Fitting a minibinder to a charged face of GTP cyclohydrolase III

A surface rich in lysine and arginine poses an awkward chemical problem. Their charged tips are comfortable in water, so a binder must repay the cost of covering them, while also fitting the hydrocarbon stems and nonpolar patches in between. This site on GTP cyclohydrolase III from Pyrobaculum calidifontis presented that problem to an 89-residue helical minibinder.

Target sequence: MHRVAVVTLRGYREWTESLGPRREHIIQRVQAGLHMALWRHFTSIGAFPHHTRYDAAVALVNNIPTTLIEKAVDKLKKASPVPVEYCIGTGPTPYEAYLSCGEAAGDGDNYAVLAHMDMVDSTHVTRANGPLHVYLQILHIISDLGDLCKRLGCIALYLGGDNVAVLLPEPKAAYEIAERVPVPVRVGVGVAKRPYTAFVKATKALDYLRSHGVVGVKVLK

Starting binder: SELEDVLRMYVDFADDPDLRRAIAAVADEAGLPEIAAEARRRLKALLDSDEGDDSDDSDGEDGAKRREIRRALDQMLREEAADLKEDDQ

Every structure and binding effect described here was computed, and none was measured. A script chose the substitutions, and each candidate was compared with the reference, meaning the best design up to that point. Initially, the binder's fourth helix supplied most of the contacts, running from target T67 and L68 across I45 to K193, R194 and T197.

The first candidate combined E80D and D83E on the fourth helix. Binder E80 had hydrogen-bonded to target T197, while D83 only grazed target Y111 and K193. The predicted result was a loss of affinity. D80 kept the hydrogen bond and added a salt bridge to target R194, and E83 reached target Y111, A192 and the backbone of K193. These added contacts did not explain the loss, and the starting design remained the reference.

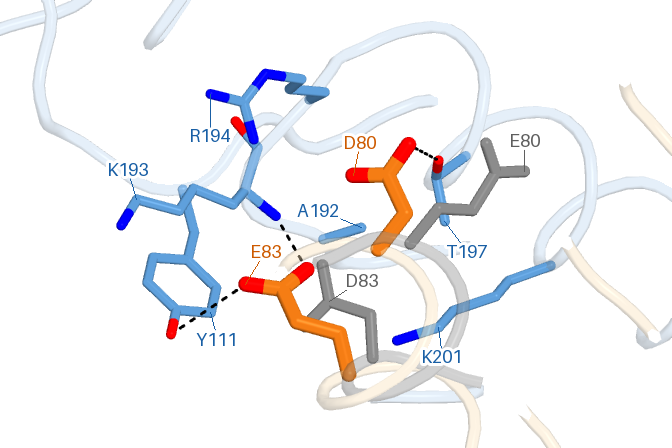
E80D and D83E near target Y111, K193, R194 and T197, with old side chains in gray, new ones in orange and target residues in blue. Here and below, any dashes link polar atoms that lie close in one sampled model; only those that persist from model to model count as bonds in the text.

The next candidate carried E80D alone, shortening the acid that lay against target T197. The modeled complex suggested that binding was essentially unchanged, so the substitution was not kept. D80 again paired with target R194 and hydrogen-bonded to T197. The earlier loss therefore probably came from D83E or from the combination.

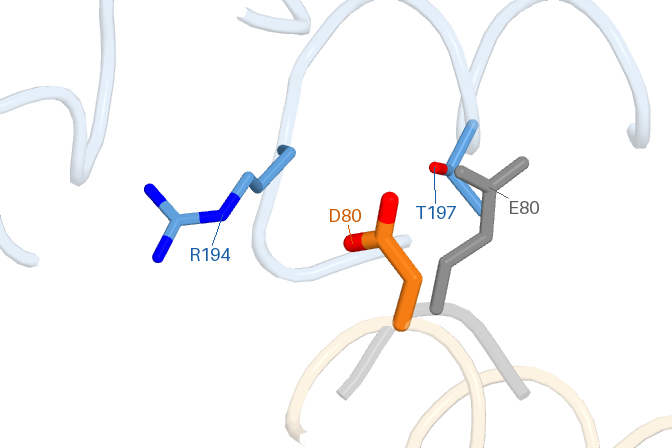
E80D beside target R194 and T197.

A72L enlarged a fourth-helix alanine that rested on target L68. This variant was predicted to keep about the same affinity. Leucine spread across target P65, T67 and L68, but binder E68 lost its hold on T67. The two effects may have canceled, and the reference stayed as it was.

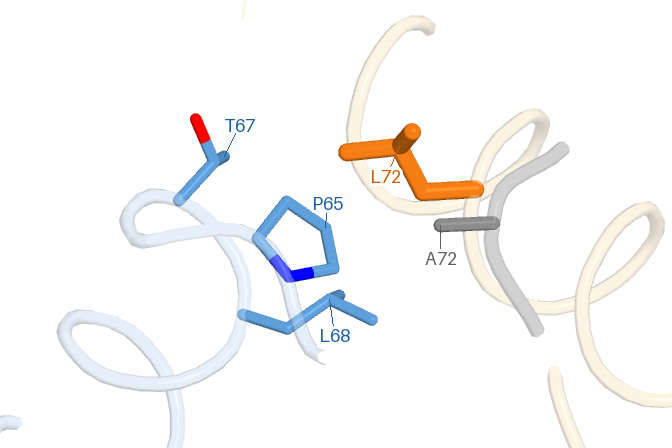
A72L with target P65, T67 and L68.

D18T removed a charge from the second helix, at a position with no lasting target contact. Applied to the reference, it yielded a looser binder in the prediction and was dropped. Threonine made no steady contact either, but nearby binder D16 lost its salt bridge to target K71. The aspartate may have helped position the adjoining loop, or attracted the positive surface from a distance.

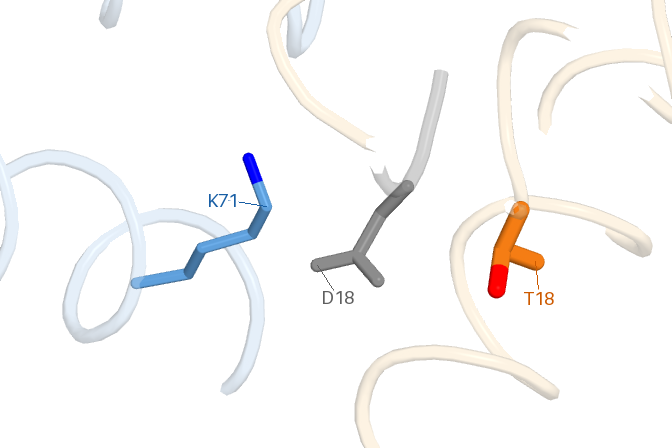
D18T and target K71.

E2A and D87F changed opposite ends of the binder. E2, on the first helix, had no stable partner, and D87, on the fourth, only brushed target K221. With both substitutions, predicted binding went up sharply, and this candidate became the reference. F87 lay against target K201, K204 and L220, binder D83 gained a salt bridge to K201, and A2 lightly touched target V200 and K204. An aromatic ring can bury itself against leucine and the stems of lysines, which made F87 the likelier contributor, although neither substitution was tested alone.

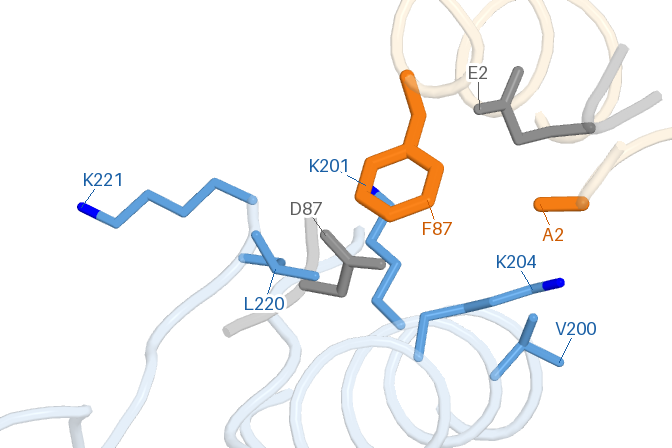
E2A and D87F near target V200, K201, K204 and L220, with the old binder laid onto the new pose.

Another candidate brought together F13Q, D83Y and F87E. Binder F13, on the first helix, had leaned on target R40, D83 had paired with target K201, and F87 had covered the patch around target L220. When these were introduced, the calculation showed much looser binding, and they were discarded. No reliable arrangement of the complex emerged, so new contacts could not be assigned. Removing two packing rings and a salt-bridging acid at once was plausibly too costly.

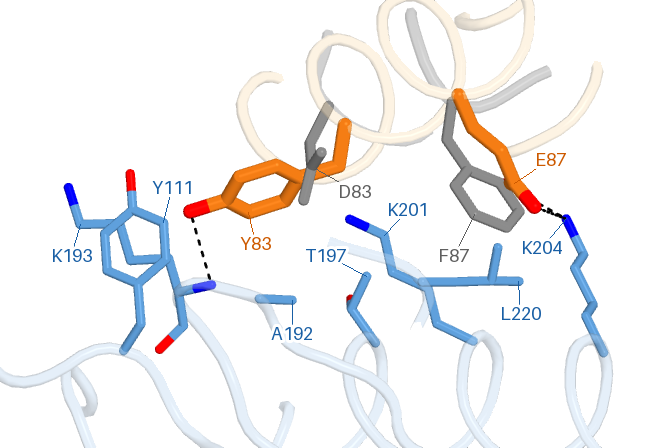
D83Y and F87E, two of the three substitutions, with target residues including K193, K201, K204 and L220.

D74K and M76Y both fell on the fourth helix. D74 had no regular contact with the target, whereas M76 nestled against target I45 and R194. The pair gave a large loss of predicted affinity and was set aside. K74 found no partner, and Y76 touched the methionine's partners plus target G46. However, the binder shifted, and its first-helix residues D5, V6 and M9 lost target K204, V200 and Y196, respectively. A rigid ring may have fitted poorly where methionine could flex, though reversing a charge near a positive surface could also have hurt.

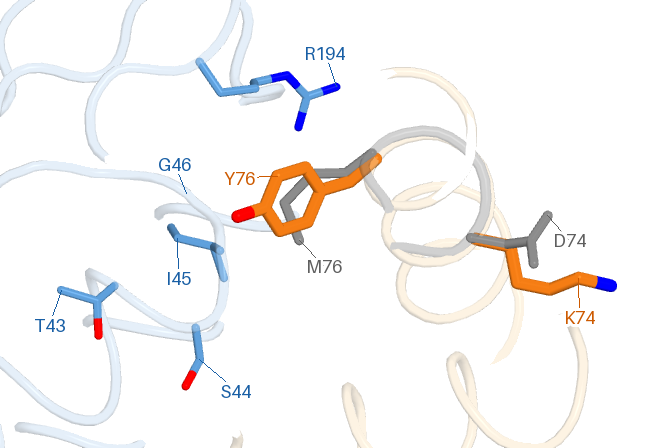
D74K and M76Y with target I45, G46 and R194 among the residues shown.

F13W put a larger ring in place of the phenylalanine that rested on target R40. The modeled complex suggested that this greatly loosened binding, so F13 stayed. Tryptophan settled against target T43 and Y196, but the binder moved and shed the same D5, V6 and M9 contacts. Accommodating the extra bulk apparently pulled the first helix out of place.

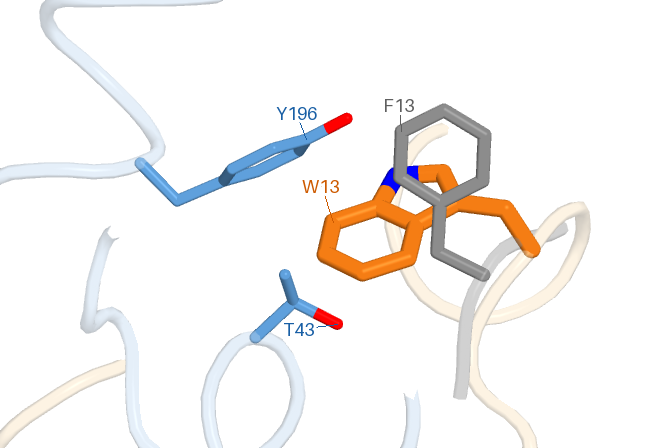
F13W near target T43 and Y196, with the old binder laid onto the new pose.

M76I, D83W and L84Q altered three fourth-helix contacts: M76 with target I45 and R194, D83 with target K201, and L84 with target T197. This variant was predicted to lose a great deal of affinity and was not kept. The binder could not be placed on the target with confidence. A branched residue at 76, a bulky ring replacing an acid and a polar group replacing leucine were all possible causes, and they could not be separated.

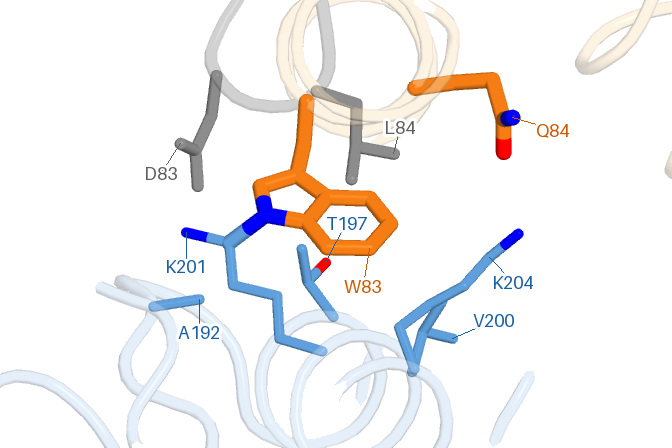
D83W and L84Q, two of the three substitutions, with target A192, T197, V200, K201 and K204.

D12E, A72L and D83E came next. Binder D12, on the first helix, had no persistent contact, A72 touched target L68, and D83 paired with target K201. Together they yielded a slightly tighter predicted binder, which became the reference. E12 skimmed target R40, and L72 covered target P65, T67 and L68. E83 kept the salt bridge while reaching target A192 and hydrogen-bonding to the backbone of K193. Glutamate's extra reach may have helped here, but it was not isolated, and it had been part of a losing pair in the starting design.

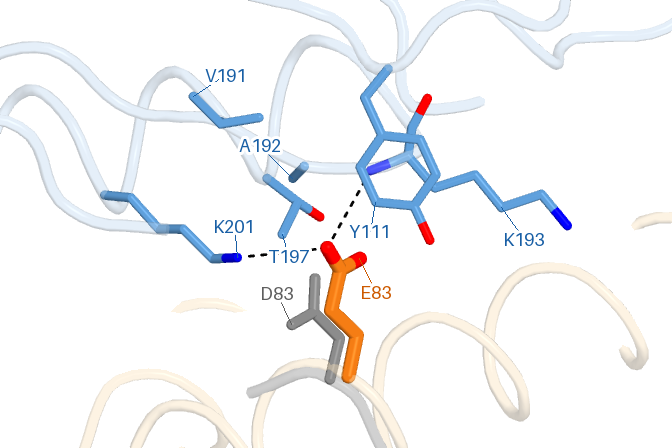
D83E with target A192, K193, K201 and their neighbors.

E80D was then tried in this new setting, where binder E80 lay against target R194 and hydrogen-bonded to T197. Computed binding went up slightly, and the substitution was carried forward. D80 traded the hydrogen bond for a salt bridge to R194, while binder Y10 gained a hydrogen bond to the backbone of target T43. Because E80D had earlier been neutral alone and unfavorable with D83E, its value seemed to depend on how the rest of the binder sat.

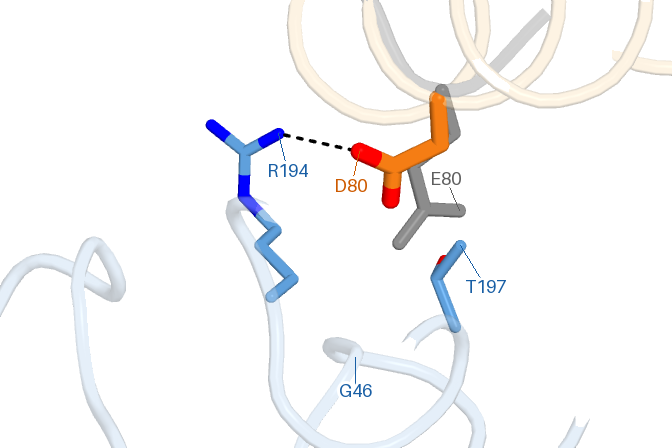
E80D with target G46, R194 and T197.

F13I replaced the first-helix ring with a smaller, branched side chain. In the reference, F13 hydrogen-bonded to target R40 through its backbone. With isoleucine introduced, the prediction was slightly tighter binding, making this the new reference. I13 preserved that bond and added packing against target T43, which binder M9 now touched as well. A compact side chain probably let the helix settle more comfortably.

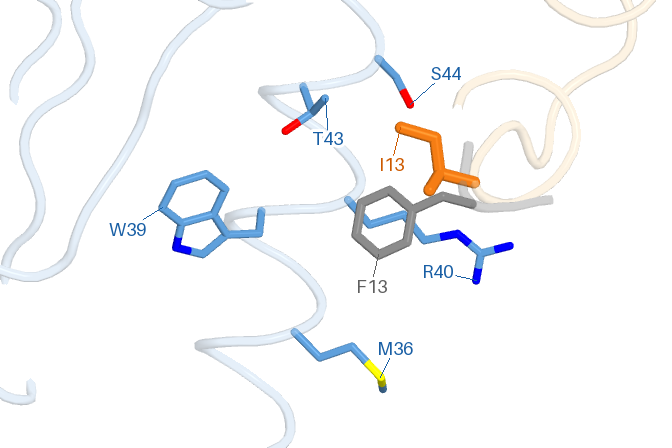
F13I near target W39, R40, T43 and S44.

L72A reversed an earlier substitution, trimming the leucine that spanned target P65, T67 and L68. Predicted affinity was about level, and the reference retained L72. Alanine reached only target L68. As in the opposite swap, leucine's additional contacts seemed to be worth little.

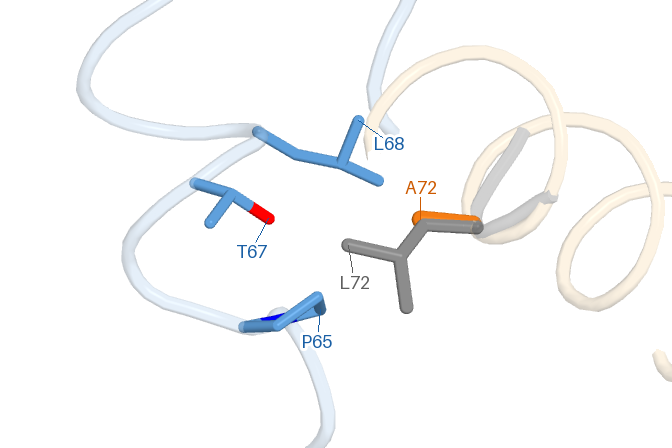
L72A with target P65, T67 and L68.

I13L moved the branch point of the side chain that sat on target T43, at a position whose backbone bonded to target R40. The modeled complex suggested looser binding, so I13 was retained. Leucine kept both contacts and also pressed against R40, but binder Y10 lost its hydrogen bond to target T43, and binder F87 lost contact with target K204. Since the two side chains are isomers, shape probably mattered here as well as size.

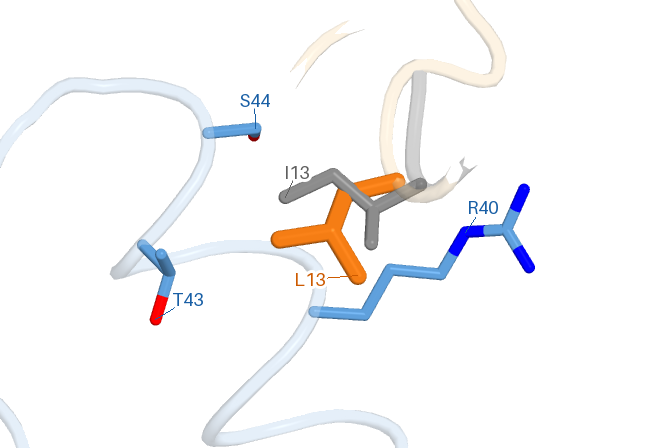
I13L beside target R40, T43 and S44.

Y10L replaced a first-helix tyrosine that hydrogen-bonded to the backbone of target T43 and rested on S44. The variant roughly kept its predicted affinity and was not adopted. Leucine made only glancing contact with those residues. Either the tyrosine contributed little, or changes elsewhere compensated, including the loss of a close approach between the like charges of binder R20 and target R40.

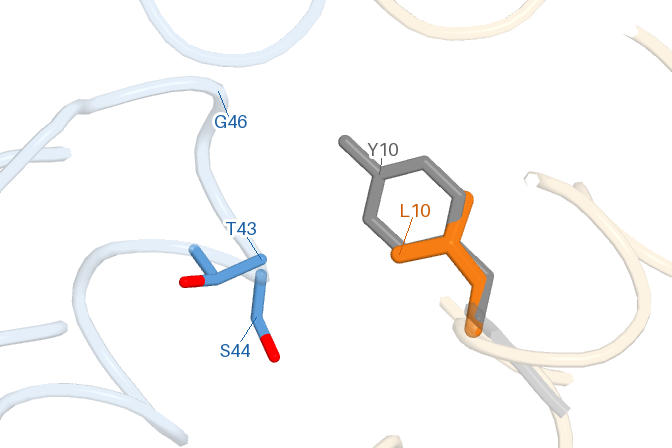
Y10L near target T43, S44 and G46.

A14Y and F87Y introduced two tyrosines. Binder A14, in the loop after the first helix, had scarcely reached target R40, while F87 lay on target K201, K204 and L220. The pair yielded a much looser predicted binder and was rejected. Y87 kept the same partners and Y14 pressed onto target T43 and S44, but binder D5, V6 and M9 lost contacts. Crowding by Y14 may have dislodged the first helix, although a penalty from the new hydroxyl at 87 could not be excluded.

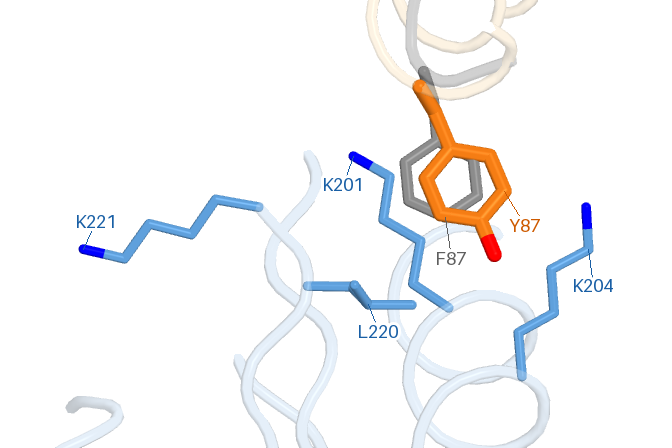
F87Y with target K201, K204, L220 and K221.

The best design overall carried E2A, D12E, F13I, A72L, E80D, D83E and D87F. It was predicted to bind far better than the starting binder, and its interface was modeled with confidence.

Final binder: SALEDVLRMYVEIADDPDLRRAIAAVADEAGLPEIAAEARRRLKALLDSDEGDDSDDSDGEDGAKRREIRRLLDQMLREDAAELKEFDQ

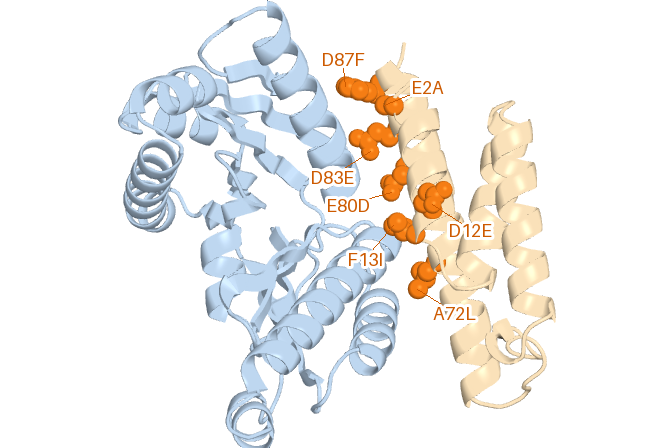
The final complex, with the target in pale blue, the binder in pale orange and side chains that differ from the start as orange spheres.

The predictions favored a binder that kept two helices seated on this target. On the fourth helix, that meant acids at 79, 80 and 83 facing target K193, R194 and K201, with the preferred lengths at 80 and 83 depending on context. Nonpolar residues supplied the packing: M76 against target I45 and R194, L84 against T197, and F87 against K201, K204 and L220. That phenylalanine arrived, together with E2A, in the largest predicted gain. Position 72 accepted either alanine or leucine.

On the first helix, the favored designs held D5 against target K204, V6 against V200, and M9 against T43 and Y196. Isoleucine was the preferred residue tried at 13, while position 10 tolerated tyrosine or leucine. Just beyond this helix, the predictions favored keeping the acids D16 and D18, with D16 paired to target K71. They argued against tryptophan at 13 and against combinations that put large rings at 14, 76 or 83 or stripped away nonpolar packing. Above all, a new local contact was a poor bargain in these models whenever it came at the cost of the first helix's grip.